Researcher: The target is YtrA, a bacterial helix-turn-helix transcriptional repressor: MIIINDRSPIPIYRQIVEALRREIFSGVYEPDSRFPSIRELSAELKVNPATISKAFQELESDNLIYFKRGQGAFVTPQNEDKVLKQIKIEIMRKIEEIVKNSVTMGLSRAHLKNIFETVLDNQEVK

The starting design is a 66-residue minibinder: MTLEEMFEMIQRAVEKEMNPEQREQGAELFKNFAIPNIAKADEMTDGQEDVALMRFYYGLRAIAAQ

Backbone model:
């Protein structure tokens, strides 16, 4: 399920790409199955078809969907290593944003390390 | 929403990134590509529409990038 937050500073098309990427990597869509149409997504999310087209372009560019002439968009098979790599990239981007904001607020490298270790310990990440 | 409306909405959105000459090229693309697809919309599946909409979108983006 795609949830758009119009109060977020993140552009709506980016939110759509990230949500669809998560659905593909989490296995919501079977490999080589039909992907939702531009018409369906535009109607469900109440966004301009151009916004959906932009999201589709990005997903296709990332090899997450592909088009069959005369049939439309389909989900590209993803192997386990590729799935993990994409998750790591997304997590890295989020951490980078947190670090940037933390430095702006005056936190030191040592403070950030301690915070991250504390979060890991609280969640019992092995 | 009709296929014609979707083509028009895509064109209006991408035109914001275009100068007058590029907008004229976009209008020619609409005439030569979008209109023939609109004329056969009753015979098209959602997948066929997606392919046409994406080809149109890519064409407009190429014009805007000039």
């Amino acid at each position: 399920m795609i949830i758009i937050n119009d109060r977020s500073p993140i552009p709506i098309y980016r939110q759509i790409v990230e949500a669809l990427r998560r659905e593909i990597f989490s296995g919501v869509y079977e490999p080589d199955s039909r992907f939702p149409s531009i018409r369906e997504l535009s109607a469900e999310l109440k966004v301009n078809p151009a916004t959906i087209s932009k999201a589709f372009q990005e997903l296709e560019s990332d090899n997450l969907i592909y088009f069959k002439r005369g049939q439309g968009a389909f989900v590209t098979p993803q192997n386990e290593d590729k799935v993990l790599k994409q998750i790591k990239i997304e997590i890295m981007r989020k951490i980078e944003e947190i670090v940037k904001n933390s430095v702006t607020m005056g936190l030191s490298r040592a403070h950030l390390k301690n915070i991250f270790e504390t979060v890991l310990d609280n969640q019992e990440v092995k | 929403m009709t296929l014609e409306e979707m083509f028009e909405m895509i064109q209006r959105a991408v035109e914001k990134e275009m100068n007058p000459e590029q907008r004229e090229q976009g209008a020619e693309l609409f005439k030569n590509f979008a209109i023939p697809n609109i004329a056969k919309a009753d015979e098209m599946t959602d997948g066929q529409e997606d392919v046409a909409l994406m080809r149109f979108y890519y064409g407009l983006r190429a014009i805007a990038a000039q």

How does it sit?

Modeller: All structures and binding effects here are model predictions, and experiments might show otherwise. The binder's first helix and the loop before it lie against target Arg39 and the Asn48–Ala50 stretch. Its third helix offers acidic side chains around target Ser37–Arg39, then larger, less polar ones to Ile38, Phe67 and the Ser53–Glu60 surface.

Researcher: Binder Asp50 rests against target Ser37 and Ile38, hydrogen bonding to the Ile38 backbone. How does binding shift with D50L?

Modeller: Predicted binding shifts sharply downward, with no reliable placement on the target. Leucine's side chain cannot hydrogen bond, which probably leaves that backbone group unsatisfied.

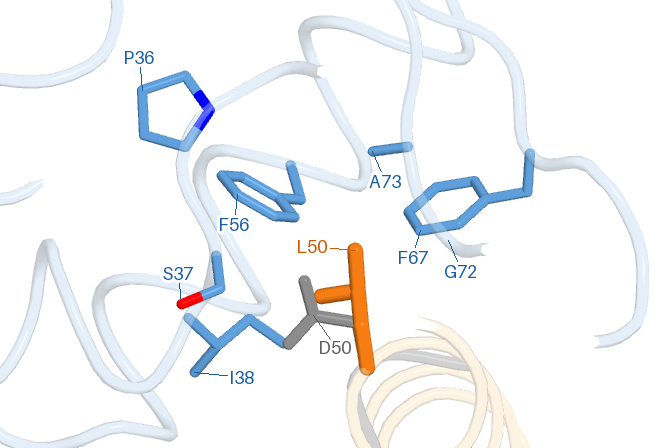
D50L near target Ser37 and Ile38, with the old side chain gray, the new one orange and target residues blue. In every panel, a dashed line is a polar contact in that particular model; the discussion ignores those that don't recur across predictions.

Researcher: Is binding preserved if that aspartate becomes serine, D50S?

Modeller: No, it is predicted to be greatly reduced, and the docking is uncertain. Serine can hydrogen bond, but may be too short, and it lacks the charge.

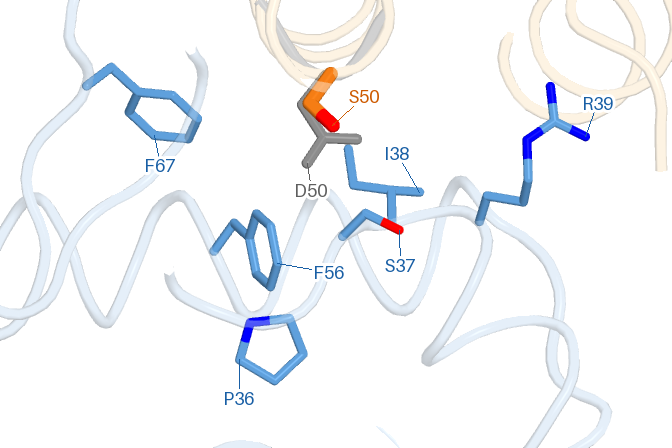
D50S with target Ser37, Ile38 and Arg39.

Researcher: Binder Val51 grazes target Phe67, Lys68, Gly70 and Gly72, while binder Leu53 leans on Ile38. Which direction does V51A/L53R take binding?

Modeller: Steeply downward in the prediction, without a settled arrangement. A charge beside hydrophobic Ile38 could be costly, but so could trimming the valine.

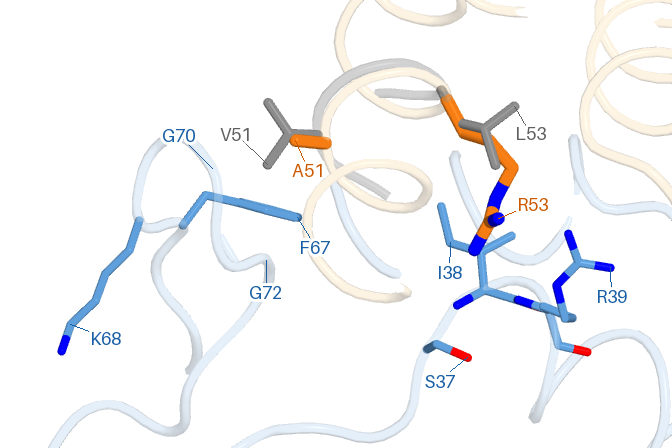
V51A/L53R with target Ile38, Phe67 and Gly72.

Researcher: Is D50W, replacing the aspartate at the target's Ile38 backbone, likely to hurt?

Modeller: Yes, it is expected to hurt badly, and no dependable complex emerges. The bulky ring presumably cannot reproduce the carboxylate's hydrogen bond.

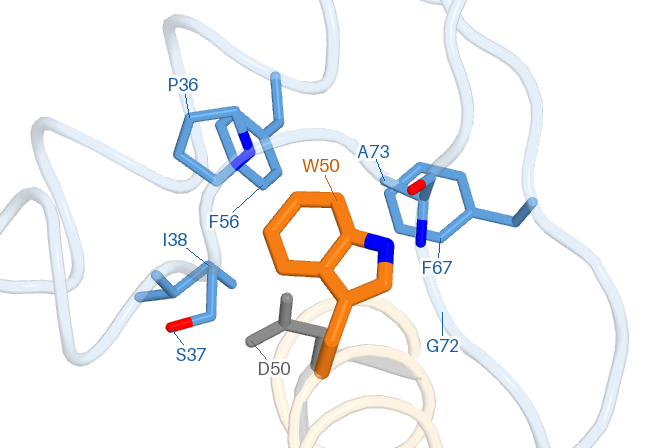
D50W with target Ser37, Ile38 and Phe56.

Researcher: Binder Gln48 lies against target Gly70. Will Q48M let it engage more strongly?

Modeller: No, far less strongly in the model, which cannot place it confidently. A polar amide may suit that loop better, though this contact hardly explains such a loss.

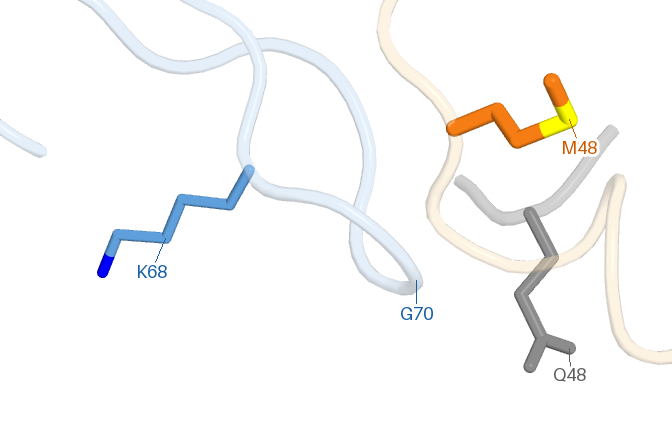
Q48M with target Lys68 and Gly70.

Researcher: Binder Leu3 brushes target Arg39, and binder Met6 contacts Arg39 and Pro49. Is L3A/M6L harmful or helpful?

Modeller: Very harmful, by prediction, leaving the binding mode unresolved. Branched leucine may fit worse than flexible methionine, but either change could be responsible.

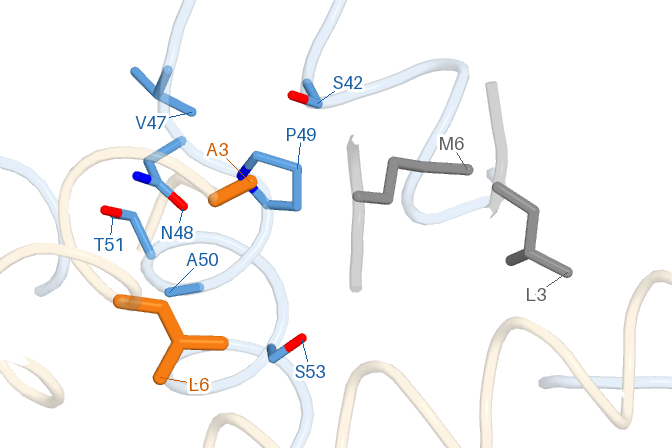
L3A/M6L with target Asn48, Pro49 and Ala50.

Researcher: How does binding shift with L3K alone, at that light contact with target Arg39?

Modeller: Computed binding falls a long way, with no trustworthy pose. Lysine might repel the arginine, or losing leucine might unsettle the binder's first helix.

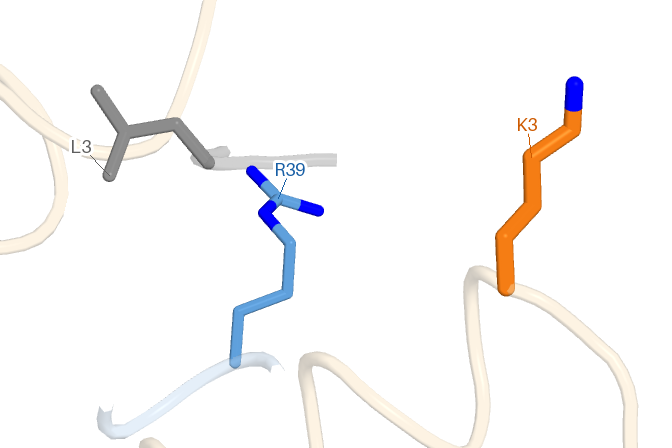
L3K with target Arg39.

Researcher: Does M6I preserve binding, replacing the methionine against target Arg39 and Pro49?

Modeller: No, predicted binding drops heavily and the placement is unclear. Both branched replacements appear in poorer designs, suggesting this spot prefers a long, flexible chain.

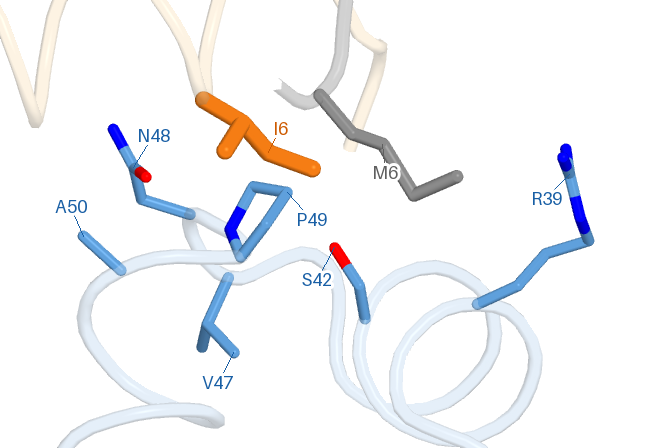
M6I with target Arg39 and Pro49.

Researcher: Binder Met9 touches target Asn48 and Pro49, and binder Glu49 forms a salt bridge with Arg39. Which way does M9L/E49D move binding?

Modeller: Far downward as modelled, with no convincing complex. Both changes shorten a side chain, so either could leave a partner out of reach.

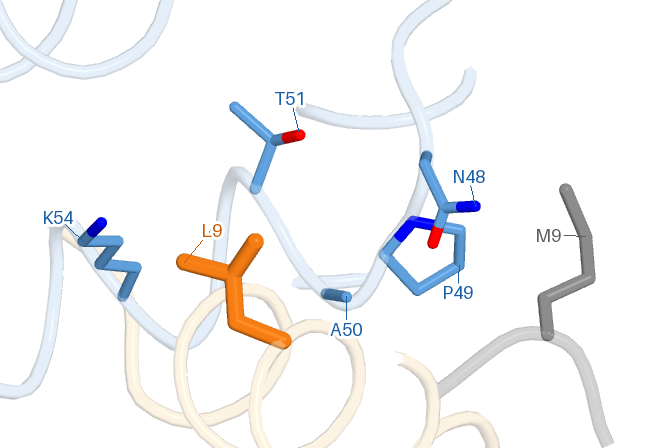
M9L with target Asn48 and Pro49.

Researcher: D50N puts an amide where the carboxylate meets the target's Ile38 backbone. Will it hurt?

Modeller: Yes, severely, according to the prediction, and the docking is again doubtful. Asparagine nearly matches aspartate in shape, so the negative charge itself seems to matter.

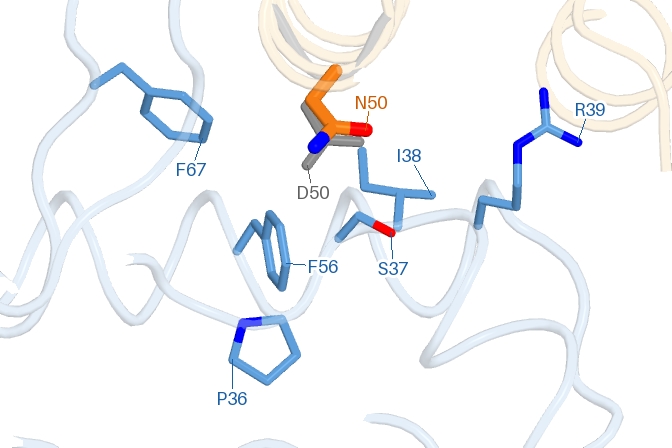
D50N with target Ser37, Ile38 and Arg39.

Researcher: Binder Met54 nestles among target Ile38, Ser53, Phe56, Gln57 and Phe67. Does M54L strengthen engagement?

Modeller: No, engagement is predicted to be much weaker, without a clear pose. Leucine is also hydrophobic, so this pocket probably needs methionine's reach and flexibility.

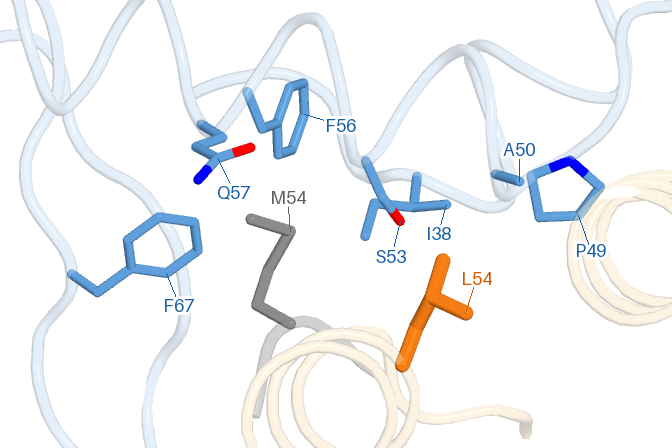
M54L with target Ile38, Phe56 and Phe67.

Researcher: Binder Met1 touches target Pro49 and hydrogen bonds to Arg39 through its backbone. Is M1L helpful or harmful?

Modeller: Decidedly harmful in the model, with no secure placement. Leucine keeps the same backbone, so side-chain fit may be involved, but the contacts leave the size of the loss unexplained.

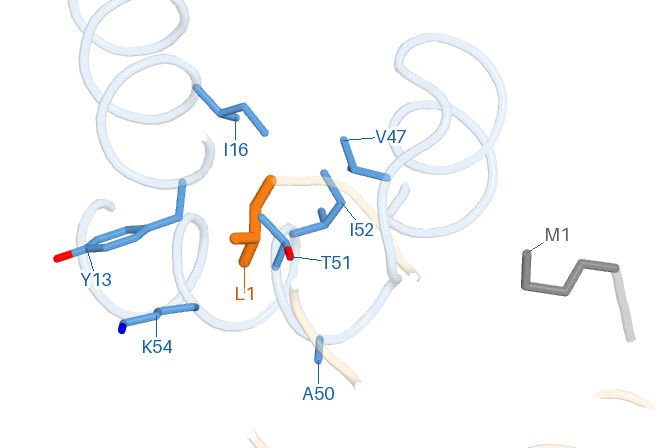
M1L with target Val47, Ala50 and Thr51.

Researcher: Binder Asp46 forms a salt bridge with target Arg39. How does binding shift with D46E?

Modeller: Predicted binding shifts upward, and this design becomes the parent sequence. Glutamate keeps the bridge while also touching and hydrogen bonding to target Ser37. The extra methylene probably lets one carboxylate serve both partners.

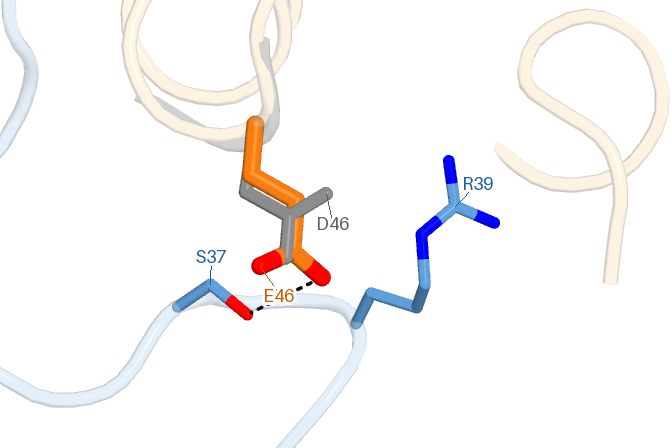
D46E with target Ser37 and Arg39.

Researcher: On that parent sequence, is binding preserved with L53I, where the leucine meets target Ile38?

Modeller: Preserved and improved, by prediction, so L53I is carried forward too. Isoleucine still contacts Ile38 and gains no partner. Its different branching may fit more snugly, although the contacts do not show why.

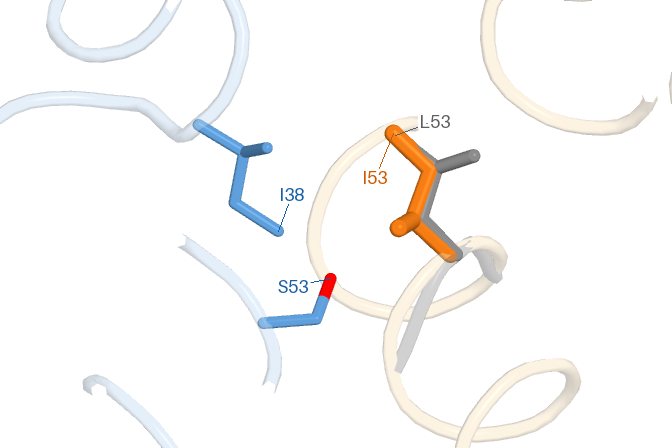
L53I with target Ile38 and Ser53.

Researcher: With both changes in place, which way does D50L move binding? The aspartate still hydrogen bonds to the target's Ile38 backbone.

Modeller: Sharply downward in the prediction, again without a credible pose. The gains nearby apparently cannot make up for losing this carboxylate.

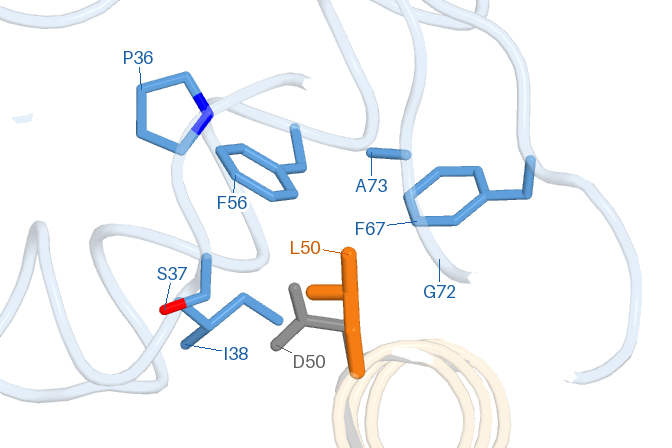
D50L with target Ser37, Ile38 and Phe67.

Researcher: Binder Glu8 has no consistent target contact, and binder Ala13 only skims target Asn48 and Ala50. Is E8K/A13E likely to hurt?

Modeller: No, it is expected to help, and both changes join the parent sequence. Glu13 now rests on target Ala50, while Lys8 has no lasting partner on the target. The added contact may contribute, as may altered charges along the binder's helix, but neither change is seen alone.

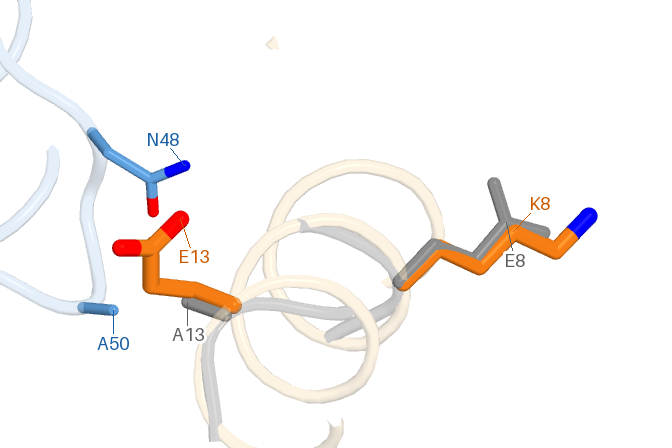
E8K/A13E with target Asn48 and Ala50.

Researcher: Binder Glu46 bonds to target Ser37 and Arg39, though it sits near the like-charged Glu40. Binder Tyr57 lies across target Ser53, Lys54 and Gln57. Will E46N/Y57N engage more strongly?

Modeller: No, far less strongly as computed, so the parent sequence stands. Asn46 only grazes Ser37 and Arg39. Asn57 touches target Ala50 and Ser53, hydrogen bonding to the Ala50 backbone and to Ser53, but leaves Lys54 and Gln57.

Elsewhere, binder Met9 and Glu13 gain interactions with target Asn48, and binder Thr45 hydrogen bonds to the Gly70 backbone. However, the parent sequence's contact from binder Met1 to target Pro49 disappears, along with its backbone bond from Gly47 to target Gly72 and its salt bridge from Asp50 to target Arg34. The new hydrogen bonds seemingly cannot repay the lost charge pairs and aromatic surface, though the two changes cannot be separated.

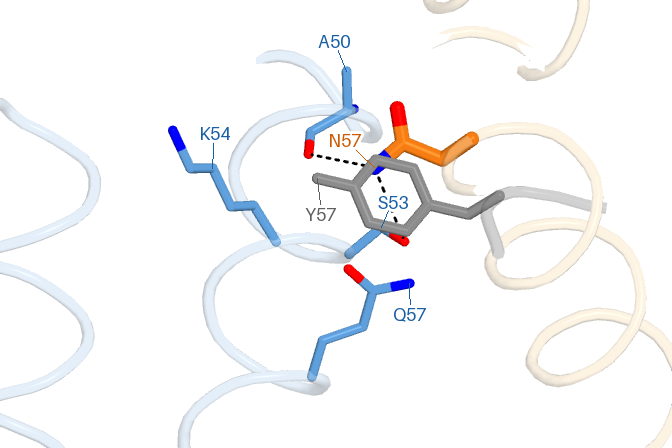
Y57N with target Ala50, Ser53, Lys54 and Gln57.

Researcher: Which design is best overall?

Modeller: The one carrying E8K/A13E/D46E/L53I, which has a confidently modelled interface and is predicted to bind far better than the start: MTLEEMFKMIQREVEKEMNPEQREQGAELFKNFAIPNIAKADEMTEGQEDVAIMRFYYGLRAIAAQ

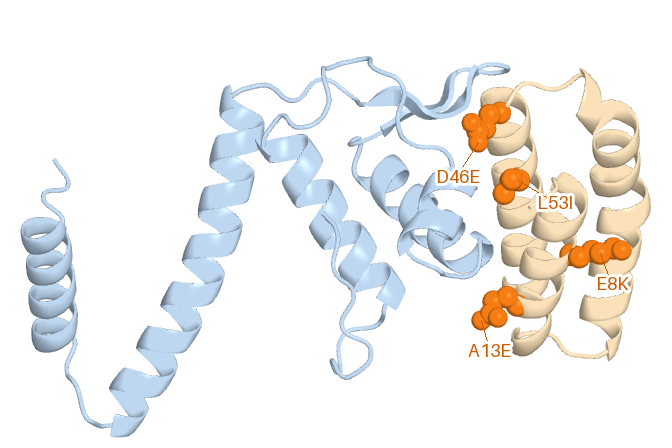
The final complex, with the target pale blue, the binder pale orange and side chains that differ from the start as orange spheres.

Researcher: What does this target want from a binder?

Modeller: The predictions favor acidic side chains facing target Arg34, Ser37 and Arg39. On the binder, that means aspartate at 50, which also bonds to the Ile38 backbone, glutamate at 46 for its reach, and probably glutamate at 49.

Beside these, they favor close hydrophobic fit: binder Ile53 against target Ile38, Met54 in the pocket lined by Ile38, Phe56 and Phe67, and Met1 and Met6 around Pro49. Binder Gln48 is worth keeping, and Lys8 with Glu13 is favored as a pair. Met9 and Tyr57 look useful on less direct evidence, and binder Tyr58 supplies a hydrogen bond to target Glu60.

The predictions argue against neutralizing binder position 50, putting lysine at 3 near target Arg39, and treating branched hydrophobic residues as interchangeable with the interface methionines.